# Reading a helical interface: a 68-residue minibinder on a dioxygenase-domain protein

A phenylalanine is the landmark of this site. It sits on a helix of the target, with an arginine and a lysine close by in the same helix, so a binder here must satisfy a greasy aromatic ring and positive charge almost side by side. The target is a prolyl 4-hydroxylase alpha subunit Fe(2+) 2OG dioxygenase domain-containing protein from a marine metagenome, and the binder is a small helical protein. The structures and the binding outcomes below all came from a structure prediction model; none was measured in a laboratory.

Target sequence: MKLKPDATIKIIDNWLDADLIDHLSEKFLYHYPHRFVEKSINTKPIMYSYDFNPGDTLMDFLSRKVQSQITSKHTLTFTRIYFNVAHPGMNGMFHVDSKDPNAGPSIMLMVTPKGKGGEFYYRPDPHDHLCTEKVEYEQNRLLIFDAHLEHYGASFKDTPRITLVFKTYVESK

Starting design: MKRAINRAVMRLIIKNGDDALEVSVEEAVEVYREVAELFGDDYEPTEEDIEEFEKEFREEKEELEEAR

Predicted complex (target, then binder):
Amino acid sequence: MKLKPDATIKIIDNWLDADLIDHLSEKFLYHYPHRFVEKSINTKPIMYSYDFNPGDTLMDFLSRKVQSQITSKHTLTFTRIYFNVAHPGMNGMFHVDSKDPNAGPSIMLMVTPKGKGGEFYYRPDPHDHLCTEKVEYEQNRLLIFDAHLEHYGASFKDTPRITLVFKTYVESK
Amino acid sequence: MKRAINRAVMRLIIKNGDDALEVSVEEAVEVYREVAELFGDDYEPTEEDIEEFEKEFREEKEELEEAR
């Protein structure tokens, strides 16, 4: 399957300084406590995560950088900032990030160096589950997409895969 | 290491254009300290390192204001 240009997902490569992303990769993998994440109905947890507390200085600035790259008439609240850790064999499953009509975009930064596999798979048409597209994993690649987009991340076959995720909500007046 | 930290922080803050003008020097220094910690486990910037960063940050903000 070849990647096609898709306006549904905004892709920004080399989003952070190259040395910064490498230090984040090491820090997220080795220096934070990971916990199990329950992934789907009836299945065991198959991925680890870490949630940042509100007020984390660096994450607040990263969220400001993200917000500057989203064109919107509405102010966004960043409701959750966390990273996922998928070891080989810890594939995701198709899901949406929110069913709330007022959810803002979801944002994902690909943090760890590229291993084998690790694509981001998505279904651009919610009414056609047979149409599956993909975005290749690249370290330091930012994806911005609708919270209602059906998607999942495949694990690498050989190394840990870490993605930093920002969830948003459209502020009501 | 100091130059790498400065570059990383400046890229994080300044590449946001008008948003950079809304970042106070105090906030920028907080980010500088956080990034410095990421670059070295026990690295603590000296007062001189922080003052030099502040100077560079103020200069970049002035350039952004002039370009408006």

The phenylalanine is target Phe61, and its charged neighbours are Arg64 and Lys65. In the starting design, binder Val23, Glu27 and Val31 lay against Phe61, and Glu27 also formed a salt bridge with target Arg64. Elsewhere, binder Arg7 paired with target Asp17 and Asp19, while binder Phe39 rested on target Asp19, Leu20 and His23. Each design below changed the running best, which at first was this starting design.

## R11F

The binder was changed by R11F. What followed for binding was, by prediction, a large impairment, and the starting design remained the running best. Arg11, on the binder's first helix, had used its side chain to hydrogen-bond to the backbone of target Asn14 and had lain against target Leu16 and Asp17. With phenylalanine the model gave no dependable placement, so the new contacts cannot be read. A likely reason is the loss of positive charge beside target Asp17.

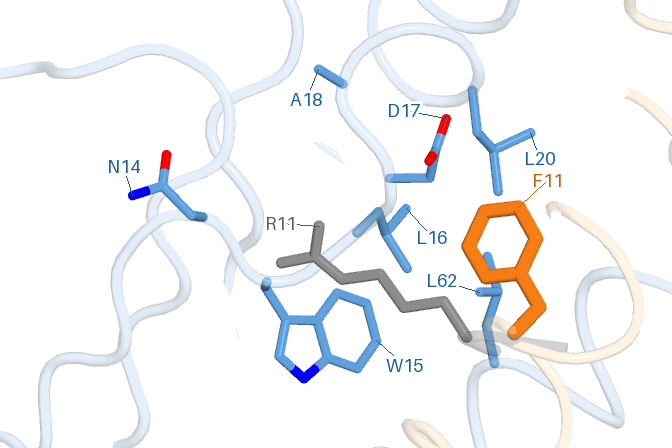
R11F modelled on the earlier design's pose, with the old side chain in gray, the new one in orange and target residues including Asn14, Leu16 and Asp17 in blue. The close-ups each come from a single predicted structure, whose polar contacts are dashed; only those that persist from model to model count as bonds in the text.

## V31L/L38I/K55E

V31L/L38I/K55E on the binder: predicted binding was far down vs. the running best, which was kept. Val31 had touched target Phe61. Leu38 had made a backbone hydrogen bond to target His23 and lain against target Leu24 and Lys27. Lys55, on the last helix, had no lasting contact with the target. The model could not place this design reliably, and since the mutations came together, none can be singled out for the loss.

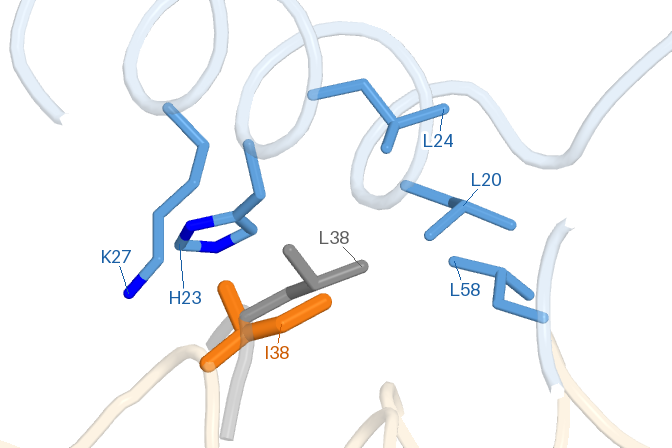
L38I modelled on the earlier design's pose, near target Leu20, His23, Leu24, Lys27 and Leu58.

## R11Y

The R11Y variant of the binder was predicted to engage the target far less strongly than the running best did, and it was set aside. Tyrosine adds a hydroxyl to the aromatic ring, so it offers some polarity where phenylalanine had none. Again no trustworthy placement emerged. Like phenylalanine, tyrosine lacks arginine's positive charge, which may be what this spot near target Asp17 requires.

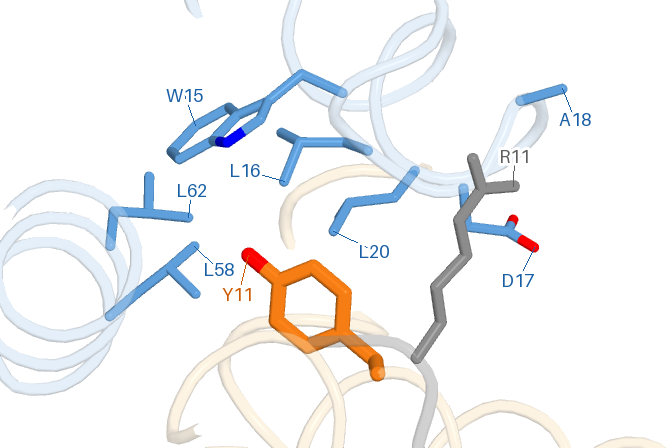
R11Y modelled on the earlier design's pose, near target Trp15, Leu16 and Asp17.

## R7A/A8K

The predicted binding outcome for R7A/A8K, with the running best as the point of comparison, was a heavy loss, and the starting design still stood. Arg7 had formed salt bridges with target Asp17 and Asp19, and Ala8 had lain against Asp17. Alanine at position 7 cannot make those charge pairs. Lysine at position 8 brought a positive charge back nearby, but evidently did not make up for it. The interface was not confidently modelled, so the two effects cannot be separated.

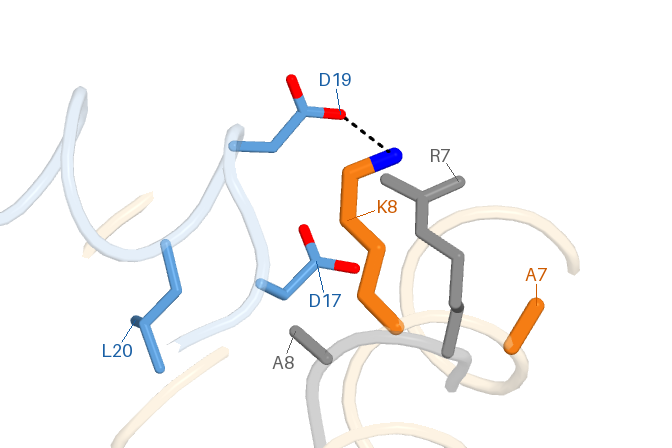
R7A and A8K, near target Asp17, Asp19 and Leu20.

## F39I

Binding was evaluated by prediction for F39I, which hurt it badly; the mutation was not carried forward. Phe39, on the binder's third helix, had covered target Asp19, Leu20 and His23. Isoleucine is also hydrophobic, but it is smaller and has no aromatic ring. As the only mutation here, it carries the whole loss. The model found no convincing arrangement for it, and the missing size or aromaticity is the probable cause.

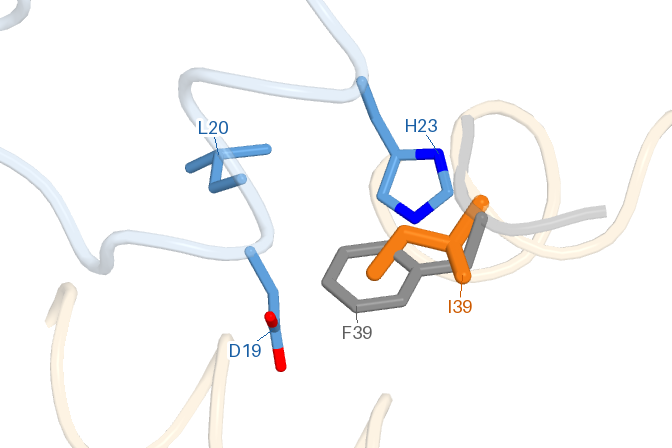
F39I, near target Asp19, Leu20 and His23.

## L12I

The binder was changed by L12I. What followed for binding was a predicted enhancement of plain size, and this design became the running best. Leu12 had only grazed its surroundings, among them target Leu16, Leu58 and Lys65. Ile12 settled against target Leu20, Phe61 and Leu62. Nearby, Ala8 reached Leu20, and Arg11 gained hydrogen bonds to the target, one from its side chain to the backbone of Trp15 and one from its own backbone to Lys65. The branched side chain seems to have suited this hydrophobic patch better, though both residues are equally greasy.

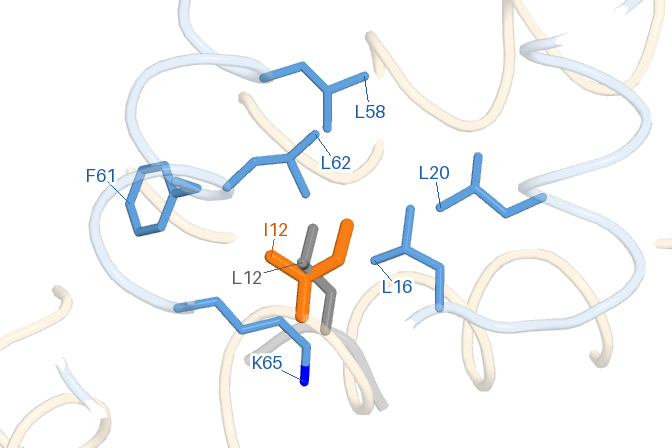
L12I, near target Leu20, Phe61, Leu62 and Lys65.

## N16T/G17P/D19L

N16T/G17P/D19L on the binder: predicted binding was far up vs. the running best, and all three mutations were carried forward. Asn16 had brushed target Ser68; Thr16 instead hydrogen-bonded to target Lys65 and lay against it. Binder Asp19 had scarcely met target Arg64, whereas Leu19 rested on both Arg64 and Lys65. Position 17 touched nothing in either form. Some contacts were given up, including that of Ile12 with Phe61. Leucine's larger hydrophobic surface may have helped, but the mutations were not tested apart.

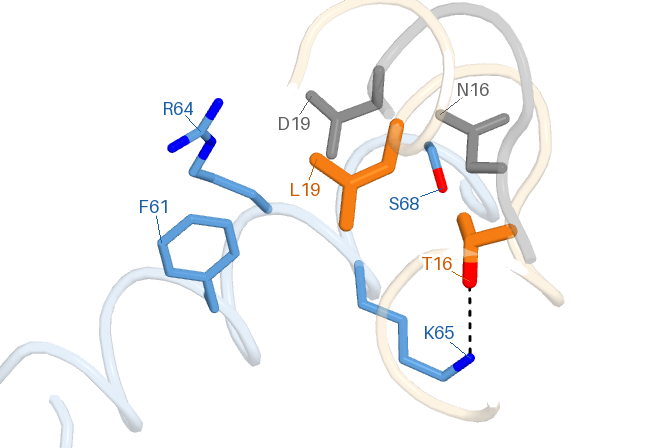
N16T and D19L, near target Phe61, Arg64, Lys65 and Ser68.

## L38I/F39P

The L38I/F39P variant of the binder was predicted to engage the target far less strongly than the running best did, and it was dropped. Ile38 now met target His31 in place of His23, Leu24 and Lys27, while Pro39 only skimmed Lys27 and His31. The whole binder shifted, and Arg7 lost its salt bridges with target Asp17 and Asp19. Proline, like the isoleucine tried earlier, cannot supply the aromatic ring of Phe39, a plausible reason for the failure. L38I may or may not have contributed.

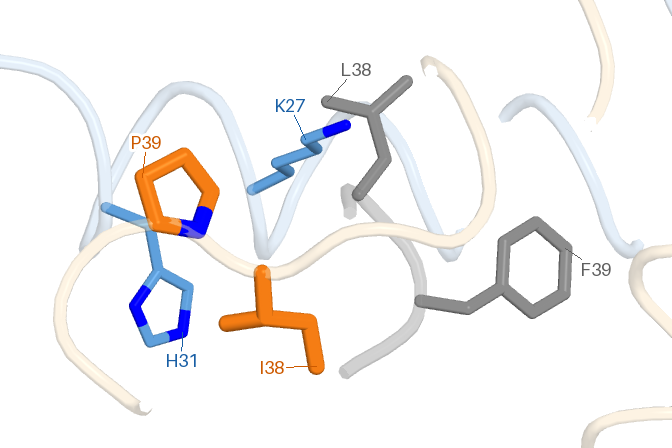
L38I and F39P, with the old binder laid onto the new pose, near target Lys27 and His31.

## K15D/E34A

The predicted binding outcome for K15D/E34A, with the running best as the point of comparison, was a plain gain, and the pair became part of the running best. Position 15 had no lasting contact before or after. Position 34 lay against target Thr57 both as glutamate and as alanine, and Arg11 lost a hydrogen bond to the backbone of target Leu16. These contacts do not account for the gain, and neither mutation can claim it alone.

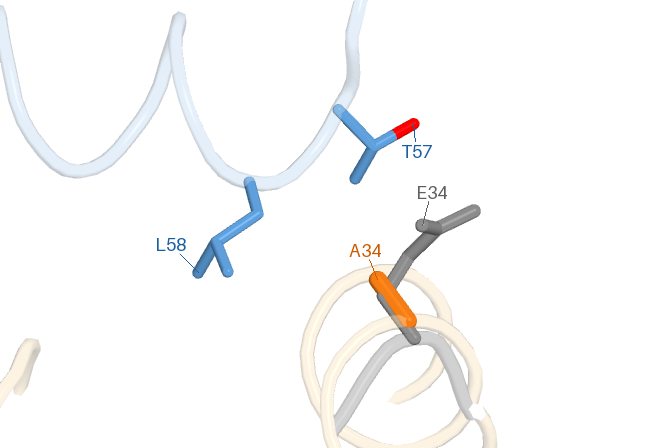
E34A, near target Thr57 and Leu58.

## E30L

Binding was evaluated by prediction for E30L, which neither helped nor hurt it, so the running best kept Glu30. This residue, on the third helix, made only slight contact with target Thr57, and leucine did the same. Swapping a charged side chain for a greasy one probably mattered little because the position sits at the margin of the contact.

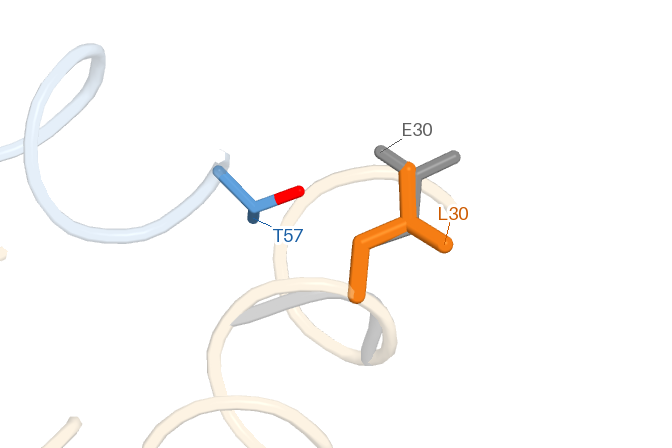
E30L, near target Thr57.

## R7F/A8L

The binder was changed by R7F/A8L. What followed for binding was a predicted impairment, again a large one, and the running best was unchanged. Phe7 had no steady contact with the target, so the salt bridges to Asp17 and Asp19 were gone. Leu8 kept alanine's contacts with Asp17 and Leu20. Arg11 formed a salt bridge with Asp17 but lost its hydrogen bond to the backbone of Asn14. Losing the positive charge at position 7 is the likeliest cause, although A8L was not tested alone.

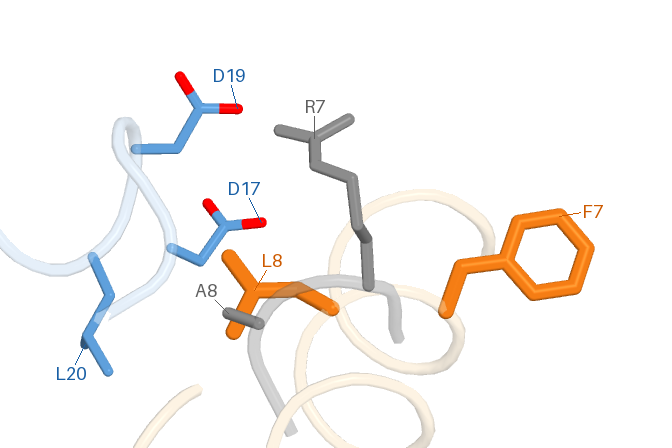
R7F and A8L, near target Asp17, Asp19 and Leu20.

## A4I/L19V

A4I/L19V on the binder: predicted binding was far down vs. the running best, and neither mutation was kept. Ile4 made firmer contact with target Asp19 than alanine had. Val19, shorter than leucine, held on to target Arg64 but let go of Lys65. Thr16 also lost its hydrogen bond to Lys65, and Glu22 its salt bridge with Arg64. Valine's smaller reach may have loosened this corner, but A4I could share the blame.

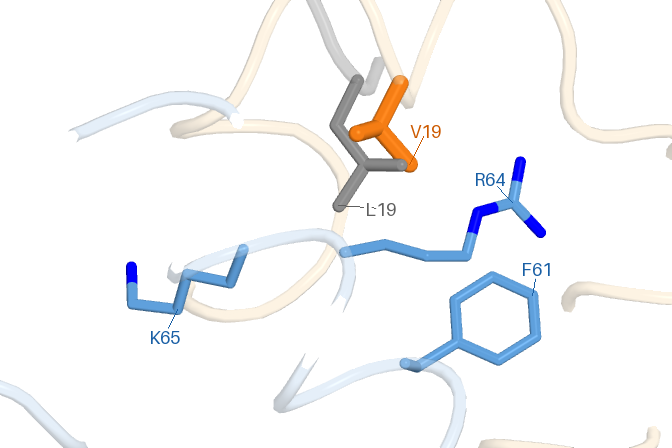
L19V, near target Phe61, Arg64 and Lys65.

## R3E/L38I

The R3E/L38I variant of the binder was predicted to engage the target more strongly than the running best did, by a plain margin, and it became the running best. Position 3 touched nothing in either form. Ile38 gave up the backbone hydrogen bond to target His23 and the contact with Lys27, but lay against Leu20, His23, Leu24 and Leu58. More hydrophobic contact is a reasonable explanation, with R3E's share unknown. L38I had appeared in two losing combinations, so its companions there deserve suspicion.

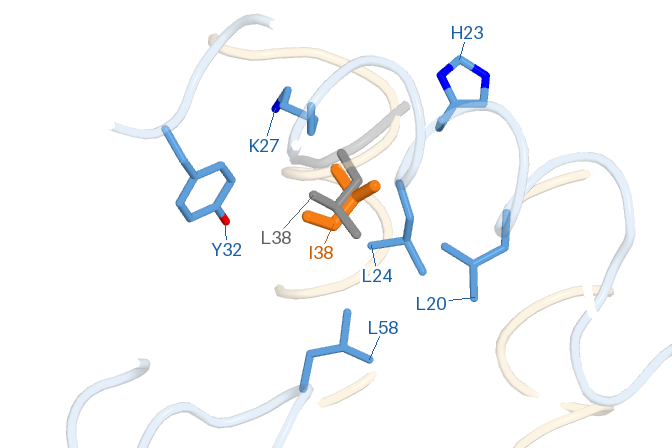
L38I, near target Leu20, His23, Leu24 and Leu58.

## R7Y/E22Y

The predicted binding outcome for R7Y/E22Y, with the running best as the point of comparison, was a severe loss, and both mutations were discarded. Tyr7 held no steady contact, so the salt bridges with target Asp17 and Asp19 vanished. Glu22 had paired with target Arg64; Tyr22 ended up against Asp19, Leu20 and His23 in a different pose. Both changes removed charges that had been matched by opposite charges on the target, which probably explains the loss.

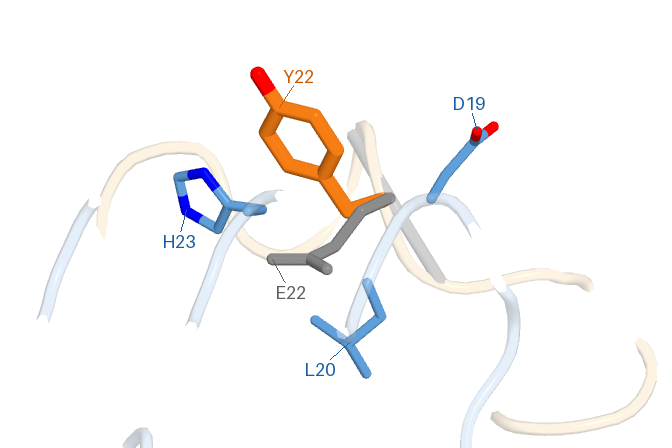
E22Y, with the old binder laid onto the new pose, near target Asp19, Leu20 and His23.

## R11K/V31N/R58L

Binding was evaluated by prediction for R11K/V31N/R58L, which neither helped nor hurt it, and the running best was retained. Lys11 kept every contact of Arg11, including the hydrogen bond to the backbone of target Asn14. Asn31 still lay against target Phe61, and position 58 was away from the target. Lysine shares arginine's positive charge, which would explain why it was tolerated where the aromatic residues were not.

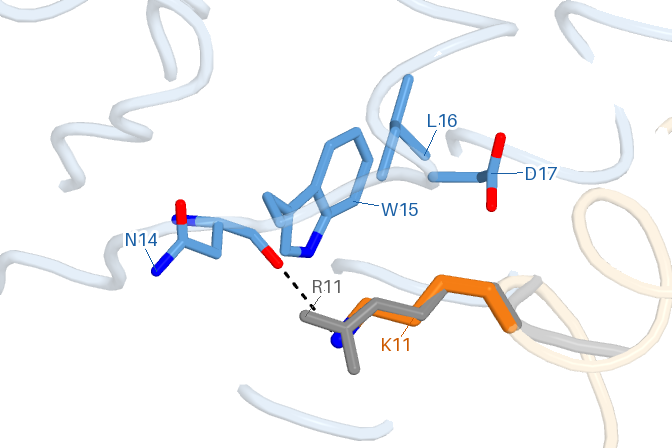
R11K, near target Asn14, Trp15, Leu16 and Asp17.

## V31N/Y43A

The binder was changed by V31N/Y43A. What followed for binding was, by prediction, no net effect, and the running best did not change. Asn31 again touched target Phe61, as valine had. Tyr43, in a loop, had no lasting contact to lose. Ile12 and Ile13 both moved onto Phe61, yet these added contacts brought no predicted benefit.

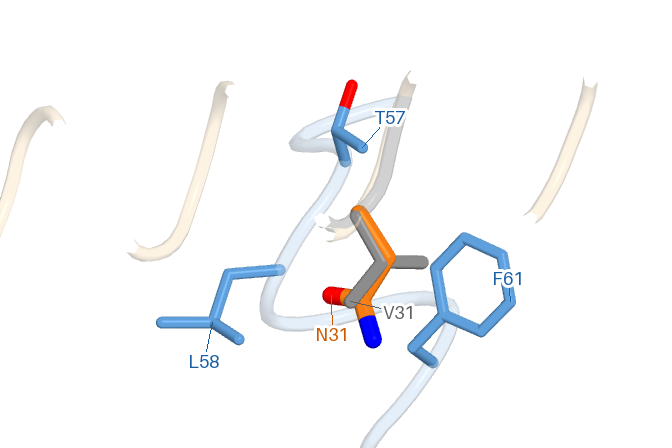
V31N, near target Thr57, Leu58 and Phe61.

## V31N

V31N on the binder: predicted binding was flat vs. the running best, which therefore kept Val31. Tested alone, asparagine held the contact with target Phe61, and Ile13 joined it there. The polar side chain was neither better nor worse than valine, perhaps because other binder residues also cover the ring.

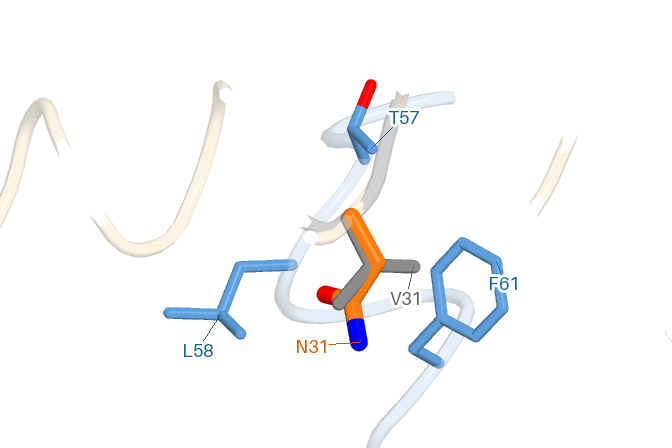
V31N as a single mutation, near target Thr57, Leu58 and Phe61.

## The best design

The overall best was the design reached with R3E/L38I, which also carried L12I, N16T/G17P/D19L and K15D/E34A. It was predicted to bind far better than the starting design, through a confidently modelled interface.

Final design: MKEAINRAVMRIIIDTPDLALEVSVEEAVEVYRAVAEIFGDDYEPTEEDIEEFEKEFREEKEELEEAR

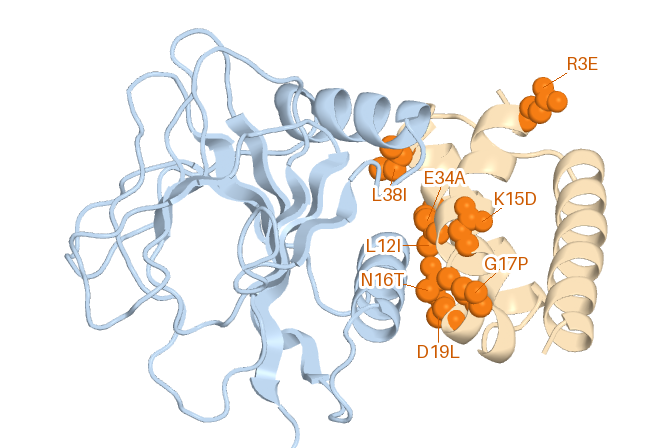
The whole final complex, with the target in pale blue, the binder in pale orange and the side chains that differ from the start as orange spheres.

## What this target wants from a binder

The predictions favor a positive charge facing target Asp17 and Asp19. Every design that replaced Arg7 lost heavily, though always with a second mutation present. Position 11 also appears to need a positive charge: lysine passed in combination, while phenylalanine and tyrosine each failed alone.

Position 39 favors phenylalanine over target Leu20 and His23. Isoleucine failed there alone, and proline failed alongside L38I. Beside it, isoleucine at position 38 is favored in the final setting, though its benefit was never isolated. Isoleucine at position 12 has firmer support, having won as a single mutation.

Around target Arg64 and Lys65, the predictions favor threonine at position 16, leucine at 19 and glutamate at 22. Shortening Leu19 or removing Glu22's charge coincided with large losses, again in combinations. Positions 30 and 31 are more forgiving: E30L and V31N were both neutral alone.

The things to avoid, then, are uncharged side chains at positions 7 and 11 and the loss of the aromatic ring at 39. New contacts alone are a poor guide, since some designs gained them and were still predicted to bind no better, or much worse.